A lone lysine stands out on one helix of this binding site, on a face it shares with two glutamates, a methionine and an isoleucine. Beside the helix lie strands and loops that complete the site. The target is a bacterial phospholipid-binding protein of the PBP family, and the binder is an antibody Fv.

Target: MQIKSRSFNNEDRIPTRYTCDGEDINPPLDITDIPEEAETLALIMDDPDAPNGTWVHWLIWNIPVINQGFSIDEGVEPADAVYGTNDFDKLEYGGPCPPFGTHRYFFKVYALDRELDLEEGSTKEDLMIEIEKYMIDRAQLIGKYSKK

Starting design: VH: DVQLQESGPSLVKPSQTLSLTCSVTGDSISRGLWSWIRKFPGNRLEYMGFVGYSGSPEYNPSLKSRISITRDTSKNQYYLDLNSVTTEDTATYYCANGFNYYWGQGTLVTVSA VL: DIVLTQSPATLSVTPGNSVSLSCRASQSVDKELHWYQQKSHESPRLLIKYASHLESGIPSRFSGSGSGTDFTLSINSVETEDFGMYFCQQSDNFLITFGGGTKLEIK

In silico complex, binder last:
Amino acid sequence: MQIKSRSFNNEDRIPTRYTCDGEDINPPLDITDIPEEAETLALIMDDPDAPNGTWVHWLIWNIPVINQGFSIDEGVEPADAVYGTNDFDKLEYGGPCPPFGTHRYFFKVYALDRELDLEEGSTKEDLMIEIEKYMIDRAQLIGKYSKK
Amino acid sequence: DVQLQESGPSLVKPSQTLSLTCSVTGDSISRGLWSWIRKFPGNRLEYMGFVGYSGSPEYNPSLKSRISITRDTSKNQYYLDLNSVTTEDTATYYCANGFNYYWGQGTLVTVSA
Amino acid sequence: DIVLTQSPATLSVTPGNSVSLSCRASQSVDKELHWYQQKSHESPRLLIKYASHLESGIPSRFSGSGSGTDFTLSINSVETEDFGMYFCQQSDNFLITFGGGTKLEIK
């Protein structure tokens, strides 16, 4: 399984459009080579370089898988999925907003062999515990962003 | 219950390839991540890499030039090949699932002339 | 790479006393820090997942705490079966590294 963006390459700068300095909308993401046995995807976006520890930006699970590929268009969050509470206290994408320096933003995707019985608004920890029970594949994309 | 068992030679000469087999029962290796870990004399643990769902491996960068992890889903086995070994590769080798819930018994491999 | 530093390297304790083992990460690993026990001639055994979640079948005298960079494994009223090596492991961002271990031995 692979995760890529048409807007930036792995370890490259995240365009300002997808950050707190721009429209603060989700970037486009393309997930390919999804295992045939996968029923759902889960996605976690977080920043381990934040001053007070890892900062969670985006939590999604139960993304339905129809075939071996799935695409997320910019500014369009997946329908029929369940959303967790990020560290902005939102159930949606929160873009990069580093207070200073260059931070790494990890977009992690997991292929699961079932839907999760996990309530909307659950945390990254709750999601990770469920992911590891049912995960059959994973991939990540790293973007970087610095404030000016 | 998932069980993992390492097998292979206990003695390998320098410059040769160390080859180990992990036999898995109680789960299918066609799903999940299947890893190799080694413990050196002095109790230092090193994660070596895994093979995933599609048969695509990921390796510890320090080993990438000489490691190969492969699988045979029909035998429910996966394999470690470590090329060009030296005495510094003497360790106990473990197979484990990708989250390291289940470990094999481990097999000591000595690299000696 | 994420370096995990365990301290102390060796901890001598009389059975019945309580101990705490430290693991420090070189950068935040959030709560993706796990604890293993390895007794002589045995495979590593998972004790604690995600800093604080006790694995099924592990005695309740074991507990874990921490987030970010500083983590602690506590053993309340150490029993003779608890002596051995203890390792921390992190799994943040698909990188897996282990700490150097703490040897728990009888005083």

Every structure and every judgment about binding here comes from computational prediction, not measurement. Binder residues are marked HC (heavy chain) or LC (light chain) and numbered sequentially along each chain. Unmarked residues, such as that lysine, Lys124, belong to the target.

The first variant changes LC Asp30 to Ile in CDR-L1, where the aspartate rests against Thr54 and forms a salt bridge with Lys124. Predicted binding is much weaker than for the starting design. The isoleucine finds no stable partner, and nearby LC Ser28 and LC Gln27 lose their hydrogen bonds to Thr54 and Arg104. The aspartate probably both pairs with the lysine and positions its loop.

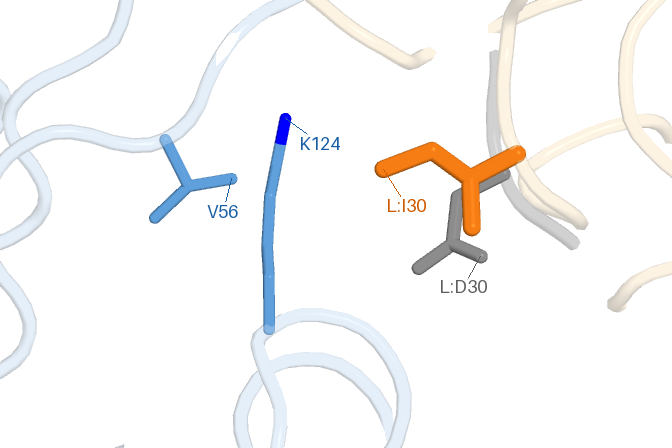
LC Asp30 to Ile near Val56 and Lys124, with the old side chain in gray (overlaid on the new pose), the new one in orange and target residues in blue. Each close-up shows one of several predicted models, with close polar atoms joined by dashes; some don't hold up in repeat predictions, and the text doesn't count them.

In CDR-L2, LC Tyr50 lies against Met128, Ile129 and Glu132 on the helix. Changing LC Tyr50 to Trp is predicted to be neutral. The larger ring contacts Glu125 and Met128 instead, apparently trading one patch for another. The starting design stays in place.

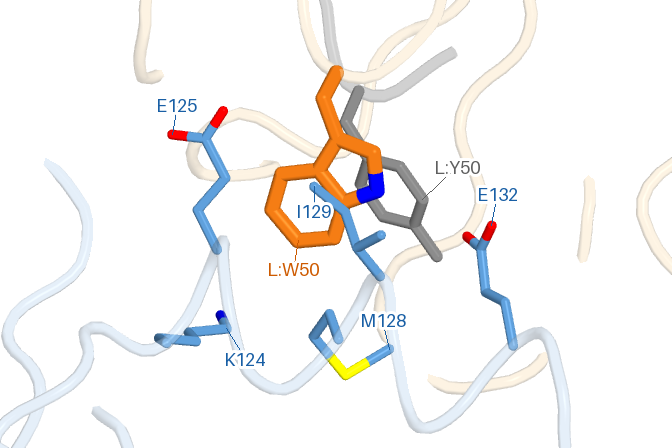
LC Tyr50 to Trp, beside Lys124, Glu125, Met128, Ile129 and Glu132.

The next variant combines LC Asp30 to Thr with LC His53 to Tyr. The aspartate pairs with Lys124, while the CDR-L2 histidine hydrogen-bonds to Glu125 and touches Ile129. Together the edits are predicted to destabilize the complex greatly. The threonine only grazes Thr54, the tyrosine keeps just the Ile129 contact, and the same CDR-L1 hydrogen bonds disappear as with isoleucine. That resemblance points toward the missing aspartate, though the tyrosine may share responsibility.

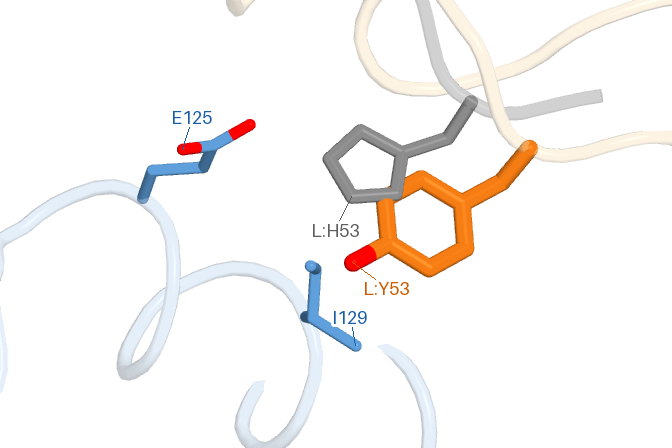
LC His53 to Tyr, beside Glu125 and Ile129.

HC Tyr53 to Leu, in CDR-H2, comes with LC Phe94 to Tyr, in CDR-L3. The tyrosine touches Pro35, Ile136 and Asp137, and the phenylalanine sits among Lys108, Tyr110, Arg138, Ala139 and Gln140. The pair is predicted to be deleterious. The leucine stays near Pro35 and Ile136, but LC Tyr94 moves to Phe106 and hydrogen-bonds to Arg104. Its hydroxyl may fit poorly in the original pocket, although neither edit is tested alone.

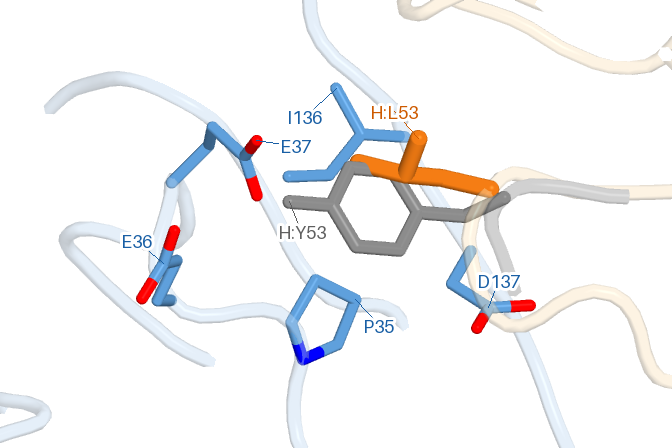
HC Tyr53 to Leu, among Pro35, Glu36, Glu37, Ile136 and Asp137.

Another variant pairs HC Ser54 to Gly with LC Tyr50 to Met. The CDR-H2 serine has no lasting target contact, and the tyrosine covers Met128, Ile129 and Glu132. Predicted binding is stronger, making this the best design so far. The glycine adds no stable contact and the methionine settles against Met128, so the contacts do not explain the gain. Glycine might let its loop relax, but neither edit can be credited separately.

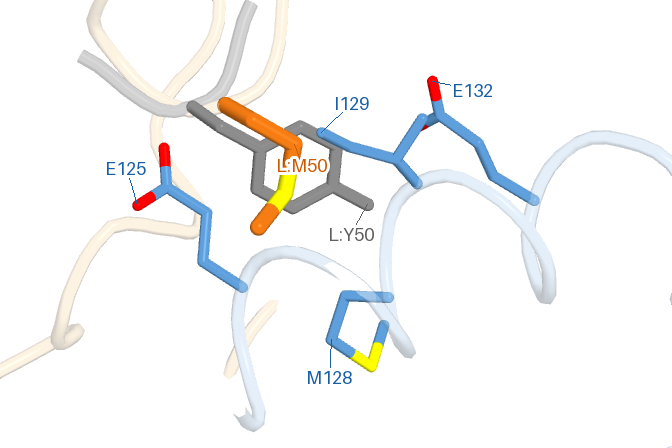
LC Tyr50 to Met, beside Glu125, Met128, Ile129 and Glu132.

On that background come HC Gly32 to Tyr, in CDR-H1, and LC Ser28 to Thr. The glycine brushes Met135 and Ile136, while the serine fits against Pro48 and Gly53 and hydrogen-bonds to the backbone and side chain of Thr54. These edits are predicted to destabilize the complex. The tyrosine adds little contact and the threonine loses the serine's hydrogen bonds, perhaps because its methyl group crowds the target loop. Hydrogen bonds from HC Tyr101 to Glu132 and from the LC Asp92 backbone to Lys108 also go.

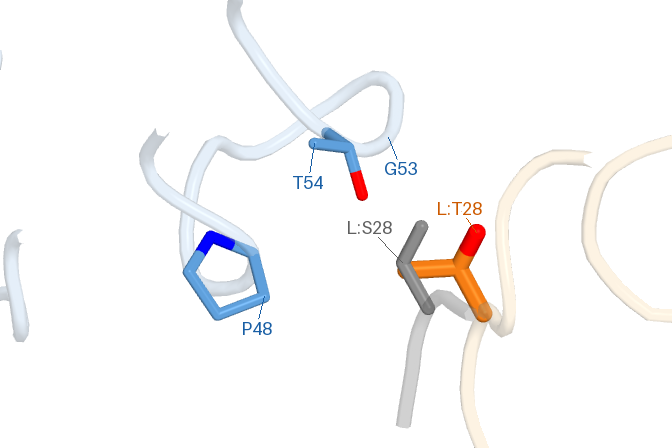
LC Ser28 to Thr, beside Pro48, Gly53 and Thr54.

LC Glu32, in CDR-L1, forms a salt bridge with Lys124 and touches Met128. The single edit LC Glu32 to Met is predicted to be beneficial and joins the best design so far. Methionine lies against both Lys124 and Met128. It likely suits the lysine's hydrocarbon stem and the nonpolar neighbor without the cost of burying a charge, while LC Asp30 still supplies a salt bridge.

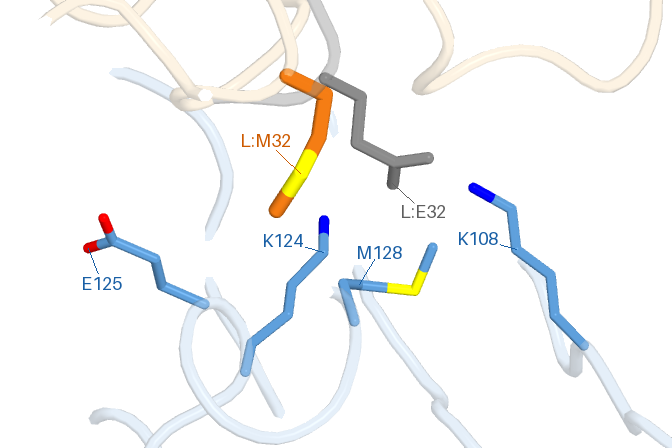
LC Glu32 to Met, among Lys108, Lys124, Glu125 and Met128.

The following variant changes HC Arg31 to Met in CDR-H1. The arginine, initially paired with Glu37, now forms a salt bridge with Asp113, close to the like charge of Arg114. Predicted binding is weaker. Methionine reaches Glu37 and Ile136, but this packing apparently cannot replace the arginine's ion pair.

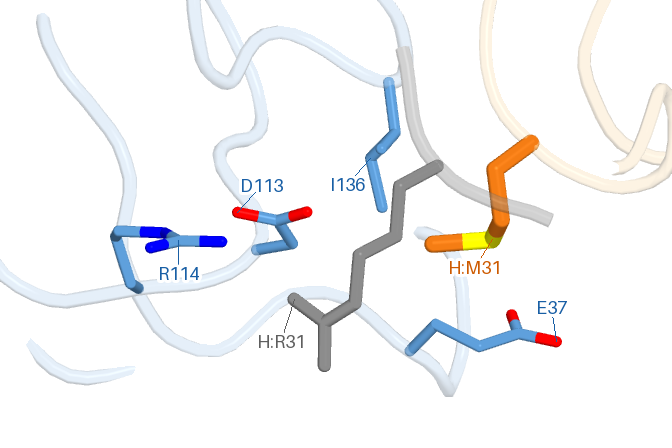
HC Arg31 to Met, near Glu37, Asp113, Arg114 and Ile136.

HC Leu33 to Val, in CDR-H1, is tried with LC Met50 to Tyr, a return to the starting residue. The leucine touches Met135 and Ile136, and the methionine touches Met128 and Ile129. The combination is predicted to stabilize the complex, and both edits are carried forward. Valine keeps the Met135 contact. Tyrosine spans Glu125, Met128 and Ile129 and hydrogen-bonds to Glu132 and the Met128 backbone. Those bonds, absent at the start, suggest that its value depends on its neighbors, though the valine may also contribute.

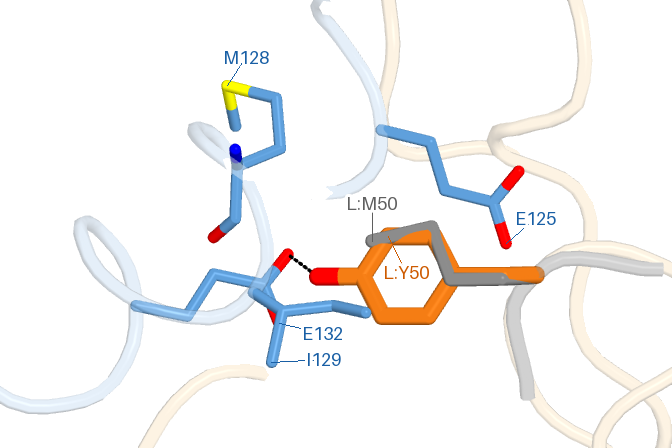
LC Met50 to Tyr, beside Glu125, Met128, Ile129 and Glu132.

Next, HC Gly54 to Ala accompanies LC Asp92 to Asn. The glycine grazes Pro35 and Glu37. The CDR-L3 aspartate forms salt bridges with Lys108 and Lys124, despite sitting near Asp46. The effect is predicted to be strongly deleterious. Asparagine hydrogen-bonds to both lysines but cannot offset their charge, and alanine makes only marginal contact. The lost salt bridges are a plausible cause, though alanine could also strain its loop.

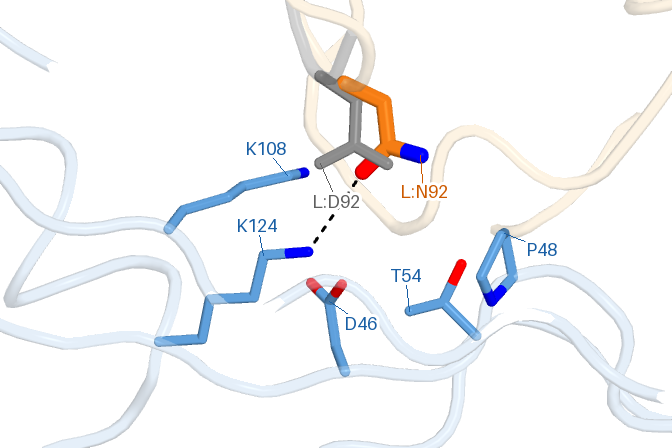
LC Asp92 to Asn, among Asp46, Pro48, Thr54, Lys108 and Lys124.

A further variant makes HC Arg31 to Lys and LC Asp30 to Ser, changing the salt-bridge partners of Asp113 and Lys124, respectively. Predicted binding is weaker than for the best design so far. The new lysine misses Asp113 and sits near Arg114, so a positive charge alone seems insufficient there. Serine hydrogen-bonds to Thr54 and Lys124 but offers no ion pair. Either loss could account for the result.

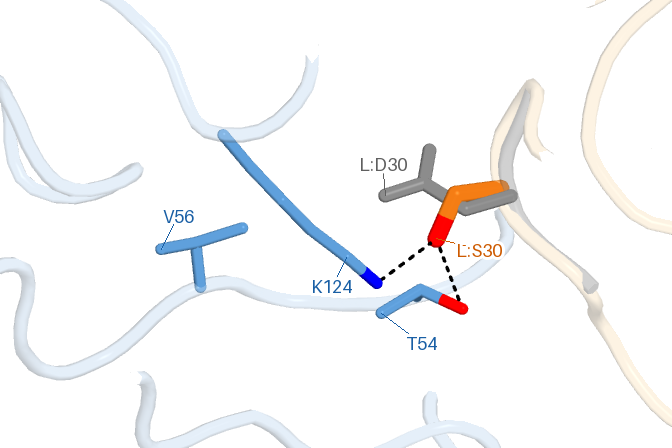
LC Asp30 to Ser, near Thr54, Val56 and Lys124.

HC Phe99 to Tyr, in CDR-H3, is combined with LC His53 to Arg. The phenylalanine contacts Glu132, Met135 and Arg138, and the histidine hydrogen-bonds to Glu125. The pair is predicted to be neutral and is not kept. The tyrosine loses Arg138, while the arginine touches Ile129 and forms salt bridges with Glu125 and Asp126. The effects may cancel, or each may be small.

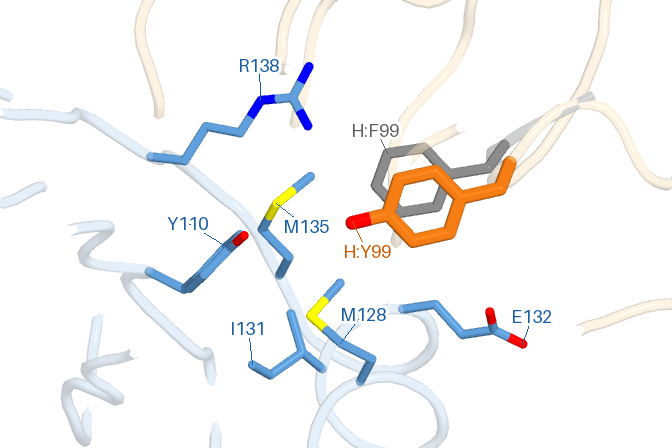
HC Phe99 to Tyr, among Tyr110, Met128, Ile131, Glu132, Met135 and Arg138.

Also in CDR-H3, HC Tyr101 to Asn replaces a hydrogen-bond partner of Glu132. Predicted binding is about the same, and the tyrosine stays. Asparagine makes no persistent contact, suggesting that this bond adds little, perhaps because LC Tyr50 also engages Glu132.

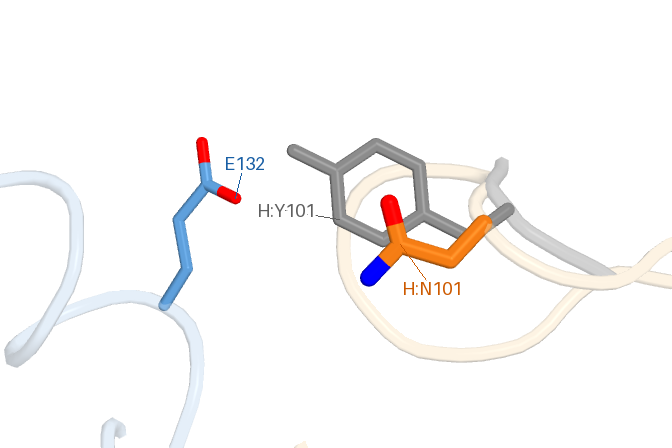
HC Tyr101 to Asn, near Glu132.

HC Gly52 to Ala and HC Gly55 to Ala both fall in CDR-H2. Each glycine skims Ile136, and the second also skims Pro35 and Asp137. The edits are predicted to be neutral and are not adopted. The alanines touch Ile136 and Asp137, respectively, so there seems to be room for methyl groups but little reward.

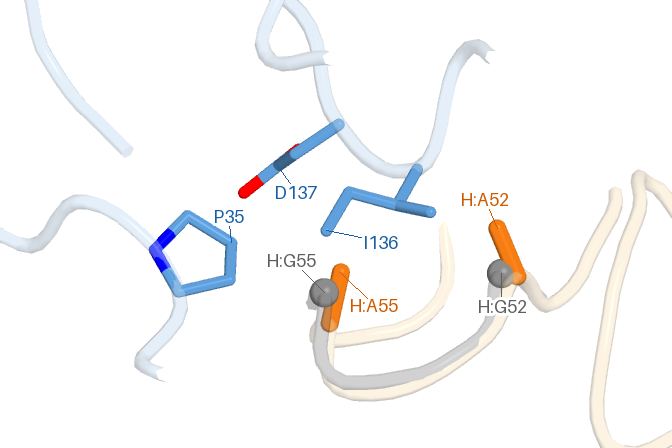
HC Gly52 to Ala and HC Gly55 to Ala, beside Pro35, Ile136 and Asp137.

The best design overall differs from the start by HC Leu33 to Val, HC Ser54 to Gly and LC Glu32 to Met, with LC Tyr50 restored. Its predicted binding is much stronger than the starting design's, and its interface is modelled with confidence.

Final design: VH: DVQLQESGPSLVKPSQTLSLTCSVTGDSISRGVWSWIRKFPGNRLEYMGFVGYGGSPEYNPSLKSRISITRDTSKNQYYLDLNSVTTEDTATYYCANGFNYYWGQGTLVTVSA VL: DIVLTQSPATLSVTPGNSVSLSCRASQSVDKMLHWYQQKSHESPRLLIKYASHLESGIPSRFSGSGSGTDFTLSINSVETEDFGMYFCQQSDNFLITFGGGTKLEIK

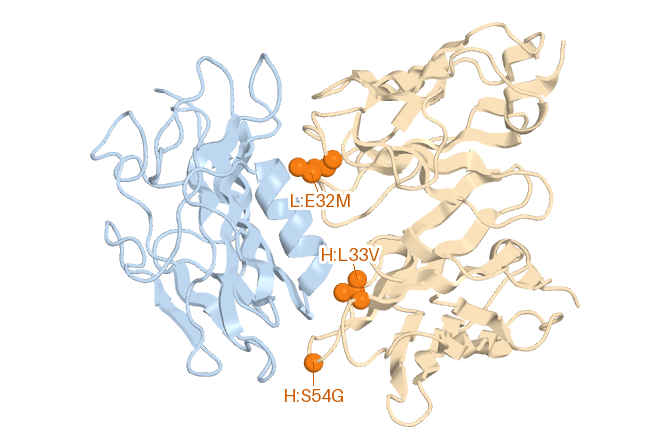
The whole final complex, with the target in pale blue, the binder in pale orange and side chains that differ from the start as orange spheres.

The predictions favor a binder that meets Lys124 with both charge and nonpolar packing: aspartate at LC 30, aspartate at LC 92 reaching Lys108 as well, and methionine at LC 32 extending onto Met128. They also favor arginine at HC 31 for Asp113. Evidence from paired edits, which is less certain, supports serine at LC 28 against Thr54, phenylalanine at LC 94 in the pocket by Tyr110, tyrosine at LC 50 along the helix, and valine at HC 33 with glycine at HC 54. HC 101 appears tolerant, as do HC 52 and HC 55 toward alanine.

The models argue against neutralizing either aspartate, replacing the arginine with methionine or lysine, or adding bulk at LC 28. They also caution against assuming that every salt bridge helps, since LC 32 is predicted to do better with a hydrophobic side chain.